Substitutions in a minibinder against YbeY-like endoribonuclease

The target is a YbeY-like endoribonuclease from Euthyneura, possibly a single domain of it.

Target sequence: MSVVIRNLQRTVTLNIKQLYQNTLLLKKLCGYEEFELGVILVRNNSIRKLNKIYRECDEVTDVLAFPYHEIKPNEHISYLHLKDEERMLGDIVLALPYIKAESQKHKEDLDSVLLTMIAHGLCHLIGFDHETKEQWEEMYKKELDILNKFNNTAGYKCSPLLSVGH

Starting binder sequence: MDAVFERLAQIIQQFQQRVQKARSVYALDAASAGSSPSARRRNRREFREVMREIERQYRKALRQLAEDYERQ

Computed backbone of the complex, before any changes:
Amino acid sequence: MSVVIRNLQRTVTLNIKQLYQNTLLLKKLCGYEEFELGVILVRNNSIRKLNKIYRECDEVTDVLAFPYHEIKPNEHISYLHLKDEERMLGDIVLALPYIKAESQKHKEDLDSVLLTMIAHGLCHLIGFDHETKEQWEEMYKKELDILNKFNNTAGYKCSPLLSVGH
Amino acid sequence: MDAVFERLAQIIQQFQQRVQKARSVYALDAASAGSSPSARRRNRREFREVMREIERQYRKALRQLAEDYERQ
């Protein structure tokens, strides 16, 4: 029970083993090492359809998160009361061709941008949102804390997604 | 090609709808239980059992989709 990566696209080639290891570290740093995380890599049309269904926005986006639990921000679910099957955070869906195009536009490393979006998705899965200014500030602080620790441990230079106007 | 992406959207939609329904039933059962500790424990157990089945079917569908996609 760790990270399950389901690659449903062939447009962008990735080092899946490296993505797996880095995602494990991100999950641990957000305080949910004992929970399973799903990551689904898709093309733009798939995430566009999901975005239309769930956000009523018929547009391509970079990342969507589908939580399994209703967690409040800064609440931590005790895994001691959950069976193994219940230790699931949810799924993060990533549109790789869109993300690659955006990373090239901004001259950023693709792996760093993906890891930033996974950290953003993790924050959504554990109850953060950015609908209000107060929510935005709390989520930004959480993203920054996770990514600073990740950068120091793994040698990346990831920046919070909210700092780039997402 | 479109069929794979339609399947993913359907899988996630059915999962979310089933979860929403299960949570709604649980909320109604909790309201009916009042302050009875034994009724509350039974309702939580039943809710968890329903959620585990929903998750199992969801994971099975995702796995089958990924396996089918790899064969293309």

Every structure and effect described here is a computed prediction, and no binding has been measured.

Mutant 1. Changing tyrosine 58 to leucine, in the binder's second helix, ranks far lower than the starting design. Tyr58 lies against Asp91 in a target strand and hydrogen-bonds to it. Leucine has neither the hydroxyl nor the reach, which probably explains why the mutant finds no reliable placement. The starting design remains the incumbent.

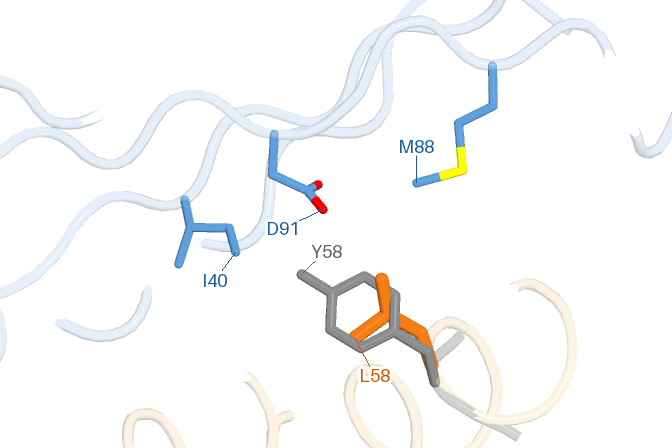
Tyrosine 58 to leucine, overlaid on the earlier pose near target Ile40, Met88 and Asp91, with the old side chain gray, the new one orange and target residues blue. Dashes in these pictures mark polar contacts in a single prediction; a bond that most other predictions lack is treated as absent in the text.

Mutant 2. Leucine 62 to tyrosine and alanine 66 to valine, both in the second helix, are together predicted to be very harmful. Leu62 rests on the target's strand residues Arg6 and Ile40, while Ala66 only grazes target Leu8. Both replacements add bulk, and the mutant has no dependable binding mode. Crowding is plausible, but this pair cannot show where. Neither substitution is kept.

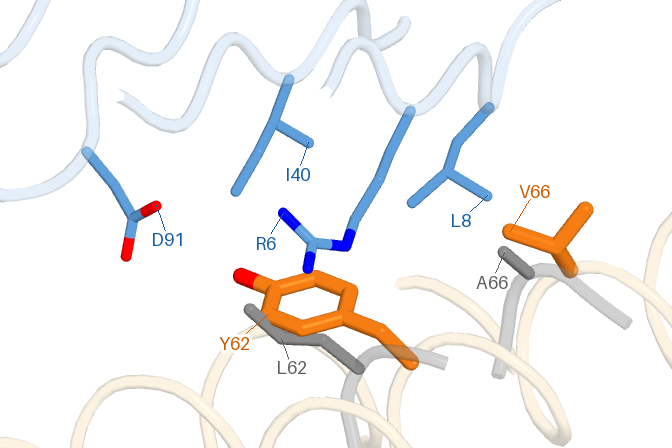
Leucine 62 to tyrosine and alanine 66 to valine, with target Arg6, Leu8, Ile40 and Asp91.

Mutant 3. With leucine 65 to alanine, the modelled interface deteriorates sharply. From the second helix, Leu65 makes a hydrophobic contact with Leu8 in a target loop. A methyl group is probably too short to cover that side chain, and the predicted docking becomes uncertain. Leu65 stays.

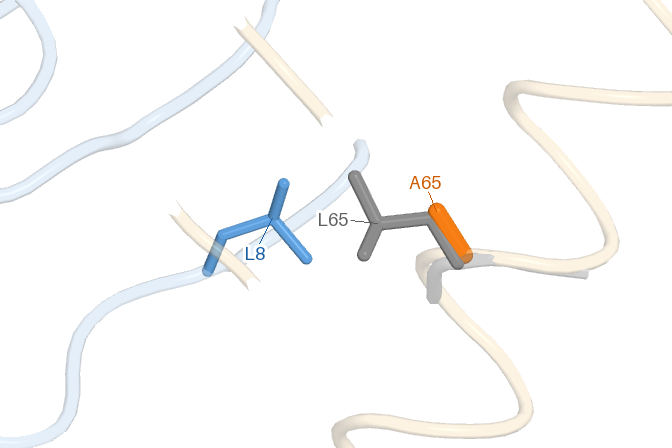
Leucine 65 to alanine, beside target Leu8.

Mutant 4. Arginine 63 to aspartate, also in the second helix, ranks higher. The old arginine skims the target's Arg6, placing positive charge near positive charge, whereas aspartate forms a salt bridge with it. That reversal is the likely benefit. Other contacts shift too: the binder's Arg48 pairs with target Glu86, Tyr58 reaches Tyr68 and Ala66 meets Arg6, while its Met51 and Glu55 lose their packing with Tyr68 and Met88, respectively. This mutant becomes the incumbent.

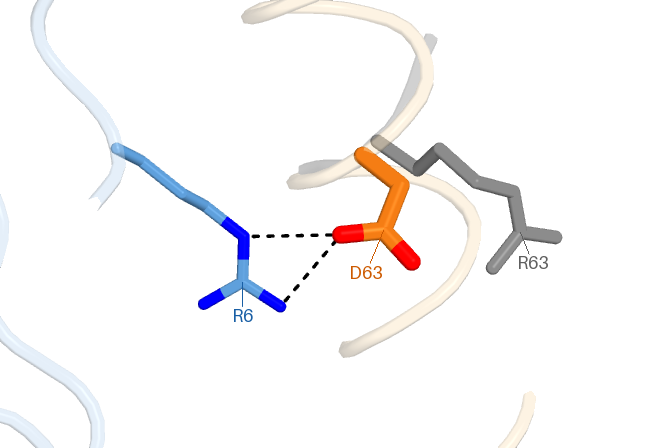
Arginine 63 to aspartate, beside target Arg6.

Mutant 5. Replacing alanine 66 with methionine leaves the ranking about level. Ala66 touches target Arg6, and the long, flexible methionine extends that contact to Asn7 and Leu8. The binder's Tyr69 also gains a hydrogen bond to the backbone of target Gln9. There seems to be room here, but the extra contact brings no clear predicted gain, and the incumbent stands.

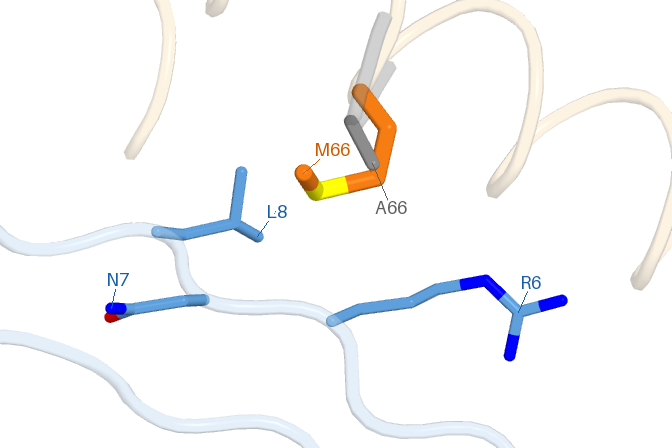
Alanine 66 to methionine, along target Arg6, Asn7 and Leu8.

Mutant 6. Phenylalanine 5 to glutamine, in the first helix, combined with leucine 62 to aspartate ranks far lower. Phe5 sits against Asn45 and Ser46 in a target helix, and Leu62 covers target Arg6 and Ile40. With both turned polar, no trustworthy complex emerges. A short, charged side chain probably suits Ile40 poorly, although the two effects cannot be separated. Both substitutions are dropped.

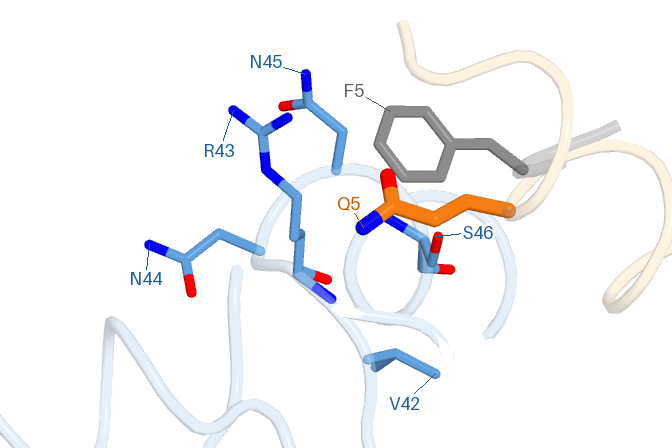
Phenylalanine 5 to glutamine, overlaid on the earlier pose beside target residues Val42 through Ser46.

Mutant 7. Arginine 23 to proline and leucine 65 to phenylalanine make the modelled interface much worse. Arg23, in the first helix, hydrogen-bonds to the backbone of target Tyr68 and forms a salt bridge with Glu70 in the same loop. Proline can do neither and tends to break helices, while phenylalanine may fit target Leu8 less well than Leu65 does. Either could account for the failure to dock convincingly, and the incumbent is retained.

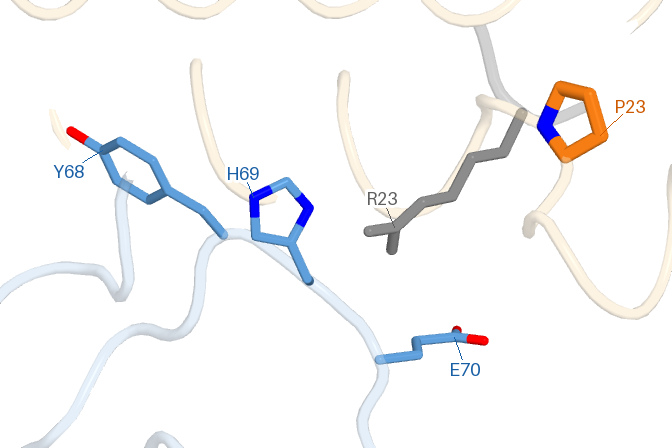
Arginine 23 to proline, near target Tyr68, His69 and Glu70.

Mutant 8. Leucine 62 to tyrosine, this time alone, is predicted to be severely harmful. The fit of Leu62 against target Arg6 and Ile40 gives way to an unresolved binding mode, suggesting that the site cannot take a large, rigid ring. This substitution is enough to explain mutant 2, leaving the effect of valine 66 unknown. Leu62 stays.

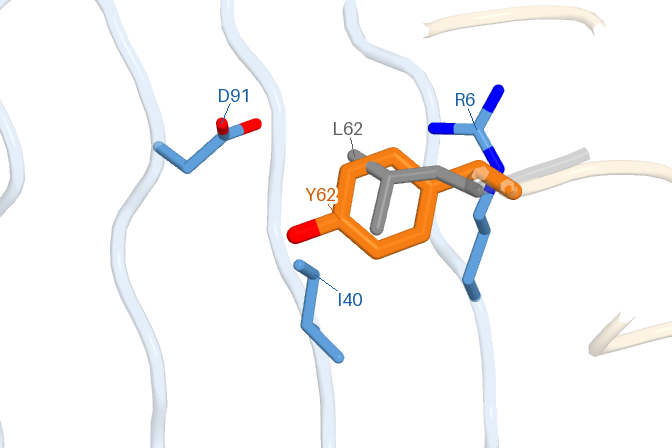
Leucine 62 to tyrosine, among target Arg6, Ile40 and Asp91.

Mutant 9. Glutamine 13 to leucine, in the first helix, ranks about the same as the incumbent. Gln13 has a backbone-mediated hydrogen bond with target Tyr54, whereas leucine only brushes the neighbouring Ile53. The bond from the binder's Arg23 to the backbone of target Tyr68 also disappears. Neither bond appears essential, but the substitution offers no advantage and is not adopted.

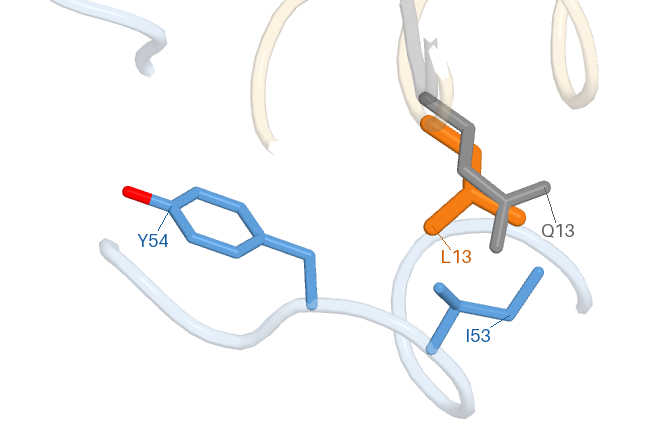
Glutamine 13 to leucine, near target Ile53 and Tyr54.

Mutant 10. Alanine 9 to serine is predicted to be harmless, though no help. Ala9, in the first helix, contacts Lys49 on the target helix, and serine instead lightly touches Leu50 and Ile53. Its hydroxyl finds no hydrogen-bond partner on the target, so one small side chain seems to serve about as well as another. The incumbent is unchanged.

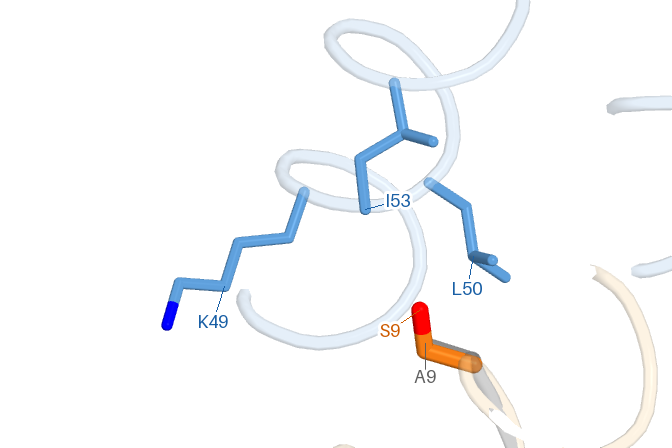
Alanine 9 to serine, facing target Lys49, Leu50 and Ile53.

Mutant 11. The modelled interface deteriorates with leucine 62 to glutamate. The new side chain keeps touching target Arg6 and adds a salt bridge to it, but it gives up Ile40 and brings negative charge close to Asp91. In the binder's first helix, Phe5, Leu8 and Ala9 also lose contacts. The salt bridge apparently cannot repay the lost hydrophobic fit and the repulsion, so leucine is kept.

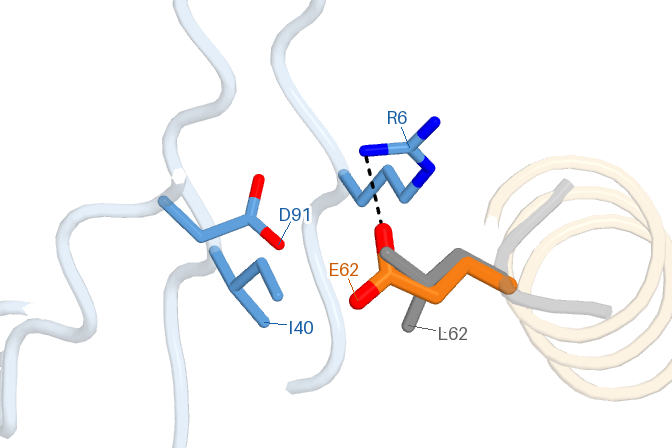
Leucine 62 to glutamate, among target Arg6, Ile40 and Asp91.

Mutant 12. Shortening glutamate 70 to aspartate, near the end of the second helix, makes no real difference to the ranking. Glu70 has only marginal contact with target Arg10, and aspartate is similarly tentative with Asn7 and Arg10. The charge is conserved and neither forms a salt bridge, consistent with a peripheral position. Glu70 stays.

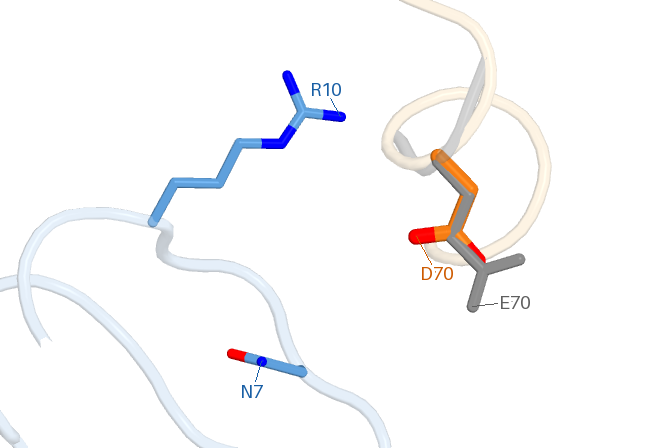
Glutamate 70 to aspartate, near target Asn7 and Arg10.

Mutant 13. Glutamine 13 to tyrosine together with leucine 62 to phenylalanine ranks far lower. In the incumbent these positions engage target Tyr54 and the Arg6 and Ile40 patch, respectively, but the mutant cannot be placed with any certainty. Since position 13 tolerates leucine and position 62 rejects tyrosine, the ring at 62 is the likelier cause, though Tyr13 is untested alone. Neither is carried forward.

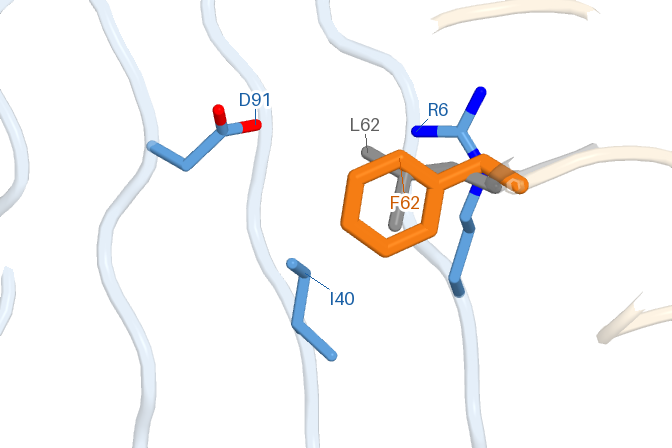
Leucine 62 to phenylalanine, among target Arg6, Ile40 and Asp91.

Mutant 14. With valine 4 to tyrosine and alanine 66 to methionine, the modelled interface improves. Val4, in the first helix, contacts target Leu8, but tyrosine has no persistent partner. Met66 again spreads from target Arg6 to Asn7 and Leu8. The binder's Tyr69 trades packing with target Gln9 for a hydrogen bond to its backbone, and Phe5 leaves target Asn45. Methionine alone is neutral in mutant 5, so Tyr4 seems to contribute, perhaps only in combination, in a way the contacts do not explain. Both enter the new incumbent.

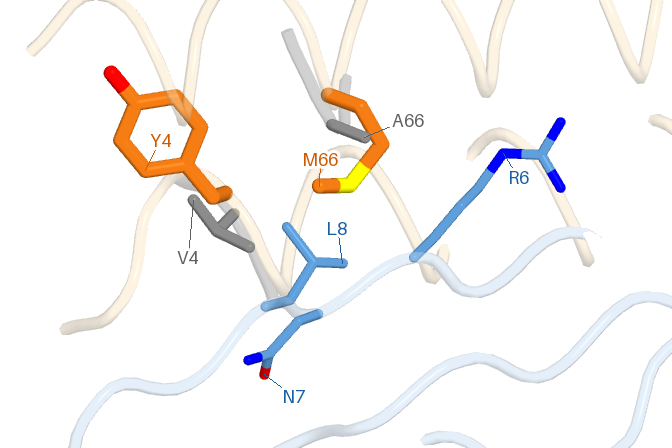
Alanine 66 to methionine and valine 4 to tyrosine, with target Arg6, Asn7 and Leu8.

Mutant 15. Arginine 59 to valine, in the second helix, is predicted to be harmful. Although Arg59 lies close to the like-charged target Arg6, it forms a salt bridge with Glu36 and leans on Met88. Valine merely grazes target Arg6 and Tyr68. Losing the long side chain's interactions appears to cost more than relieving the repulsion saves, and Arg59 stays.

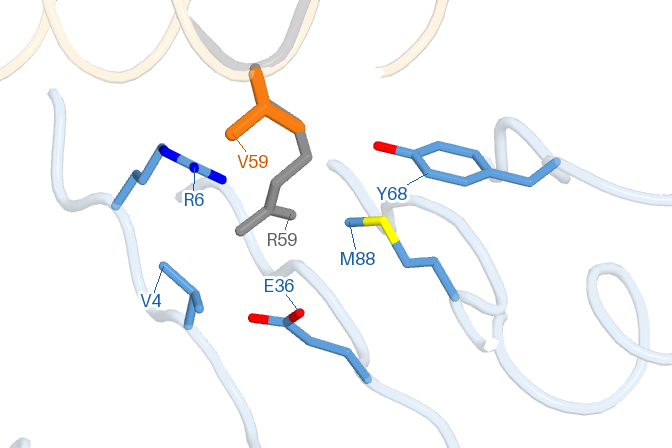
Arginine 59 to valine, with target Arg6, Glu36, Tyr68 and Met88.

Mutant 16. Phenylalanine 5 to glutamate, paired with isoleucine 54 to alanine in the second helix, ranks higher. Phe5 touches target Ser46, and glutamate preserves this while adding a salt bridge to Arg43 in the preceding loop. The binder's Met1 settles against target Asn45 and Lys49 as its Glu6 stops packing with Lys49. Position 54 has no lasting target contact before or after, so the new charge pair is the more obvious explanation, although neither substitution is isolated. The double mutant takes over as incumbent.

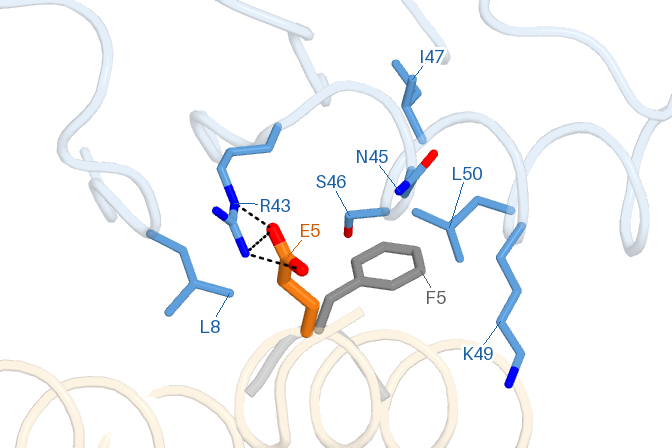
Phenylalanine 5 to glutamate, near target Arg43, Asn45, Ser46 and Lys49.

Mutant 17. The ranking hardly moves with tyrosine 4 to isoleucine. Each side chain makes only glancing contact with target Leu8, which suggests that an aromatic ring is not required here. The binder's Arg52 and Met66 lose their packing with target Glu86 and Asn7, respectively, at no evident cost. Tyr4 is retained.

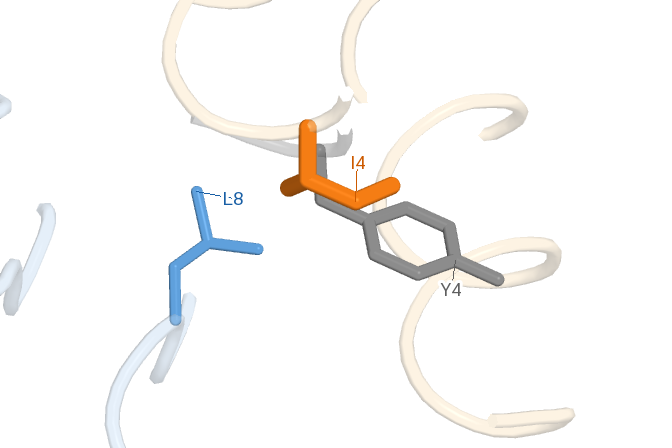
Tyrosine 4 to isoleucine, near target Leu8.

Mutant 18. Tyrosine 4 to tryptophan plus tyrosine 69 to lysine causes a large deterioration in the modelled interface. Tyr69, late in the second helix, lies against target Leu8 and Arg10 and makes backbone-mediated hydrogen bonds with Gln9 and Arg10. Lysine keeps only the Leu8 contact and puts positive charge beside Arg10. Trp4 loses the faint touch of Tyr4 on that leucine, and the binder's Arg52 stops packing with target Glu86. Lys69 is the more probable cause, though it is not tested separately. The incumbent stands.

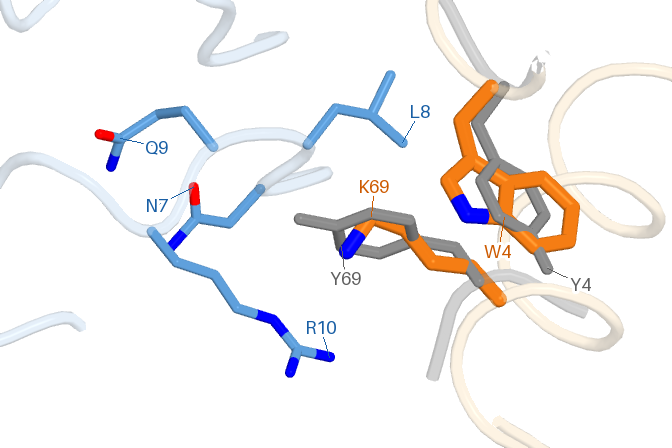
Tyrosine 69 to lysine and tyrosine 4 to tryptophan, with target Asn7, Leu8, Gln9 and Arg10.

Mutant 19. Alanine 9 to valine is predicted to be helpful. Where alanine reaches only target Lys49, valine nestles against Ser46, Lys49 and Leu50. Its added nonpolar bulk probably fills space that alanine and serine leave open, outweighing the loss of the salt bridge between the binder's Glu6 and target Lys49. The substitution is kept.

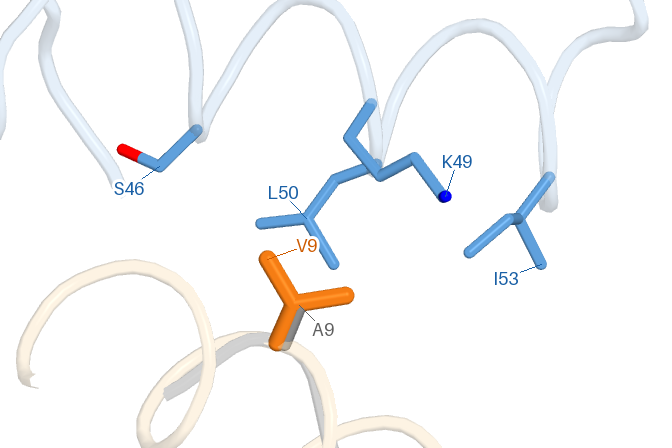
Alanine 9 to valine, facing target Ser46, Lys49, Leu50 and Ile53.

Mutant 19 is the best design overall, ranking far above the start with a confidently predicted interface. It carries Tyr4, Glu5, Val9, Ala54, Asp63 and Met66.

Final binder sequence: MDAYEERLVQIIQQFQQRVQKARSVYALDAASAGSSPSARRRNRREFREVMREAERQYRKALDQLMEDYERQ

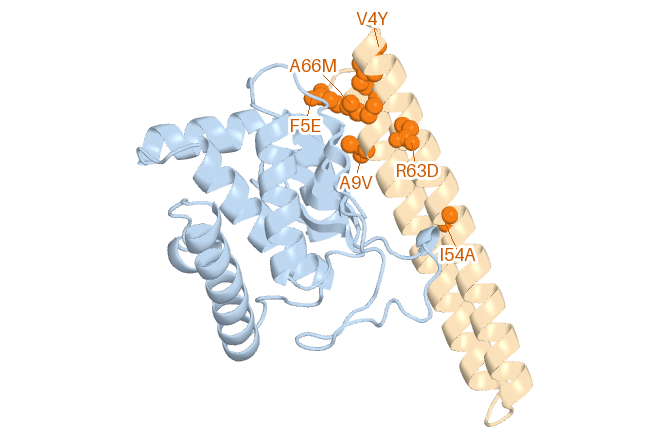
The final complex, with the target pale blue, the binder pale orange and side chains that differ from the start as orange spheres.

Against this target, the predictions favor a closely fitted second helix. The best-supported positions are Tyr58, hydrogen-bonding to target Asp91; Leu62, covering target Arg6 and Ile40; and Leu65, against target Leu8. Arginine is preferred to valine at 59, although in the final model it retains only its contact with target Met88. Tyr69, along the target loop from Leu8 to Arg10, also looks important, on the evidence of a double mutant.

On the first helix, the predictions favor a compact hydrophobic residue at 9, facing target Ser46, Lys49 and Leu50. The binder's Leu8, Ile12, Phe15 and Gln16 continue that face across target Leu8, Ile40, Leu50, Tyr54, Phe66 and Tyr68 but are untested, and its Arg23 pairs with target Glu70. Acidic side chains are favored where they reach a target arginine without giving up a hydrophobic partner: Asp63 for Arg6 and, less certainly, Glu5 for Arg43. Binder positions 4, 13, 66 and 70 allow some variation.

The predictions argue against rings or acids at 62, leucine at 58 and truncation at 65, and more tentatively against proline at 23 and positive charge facing target Arg10.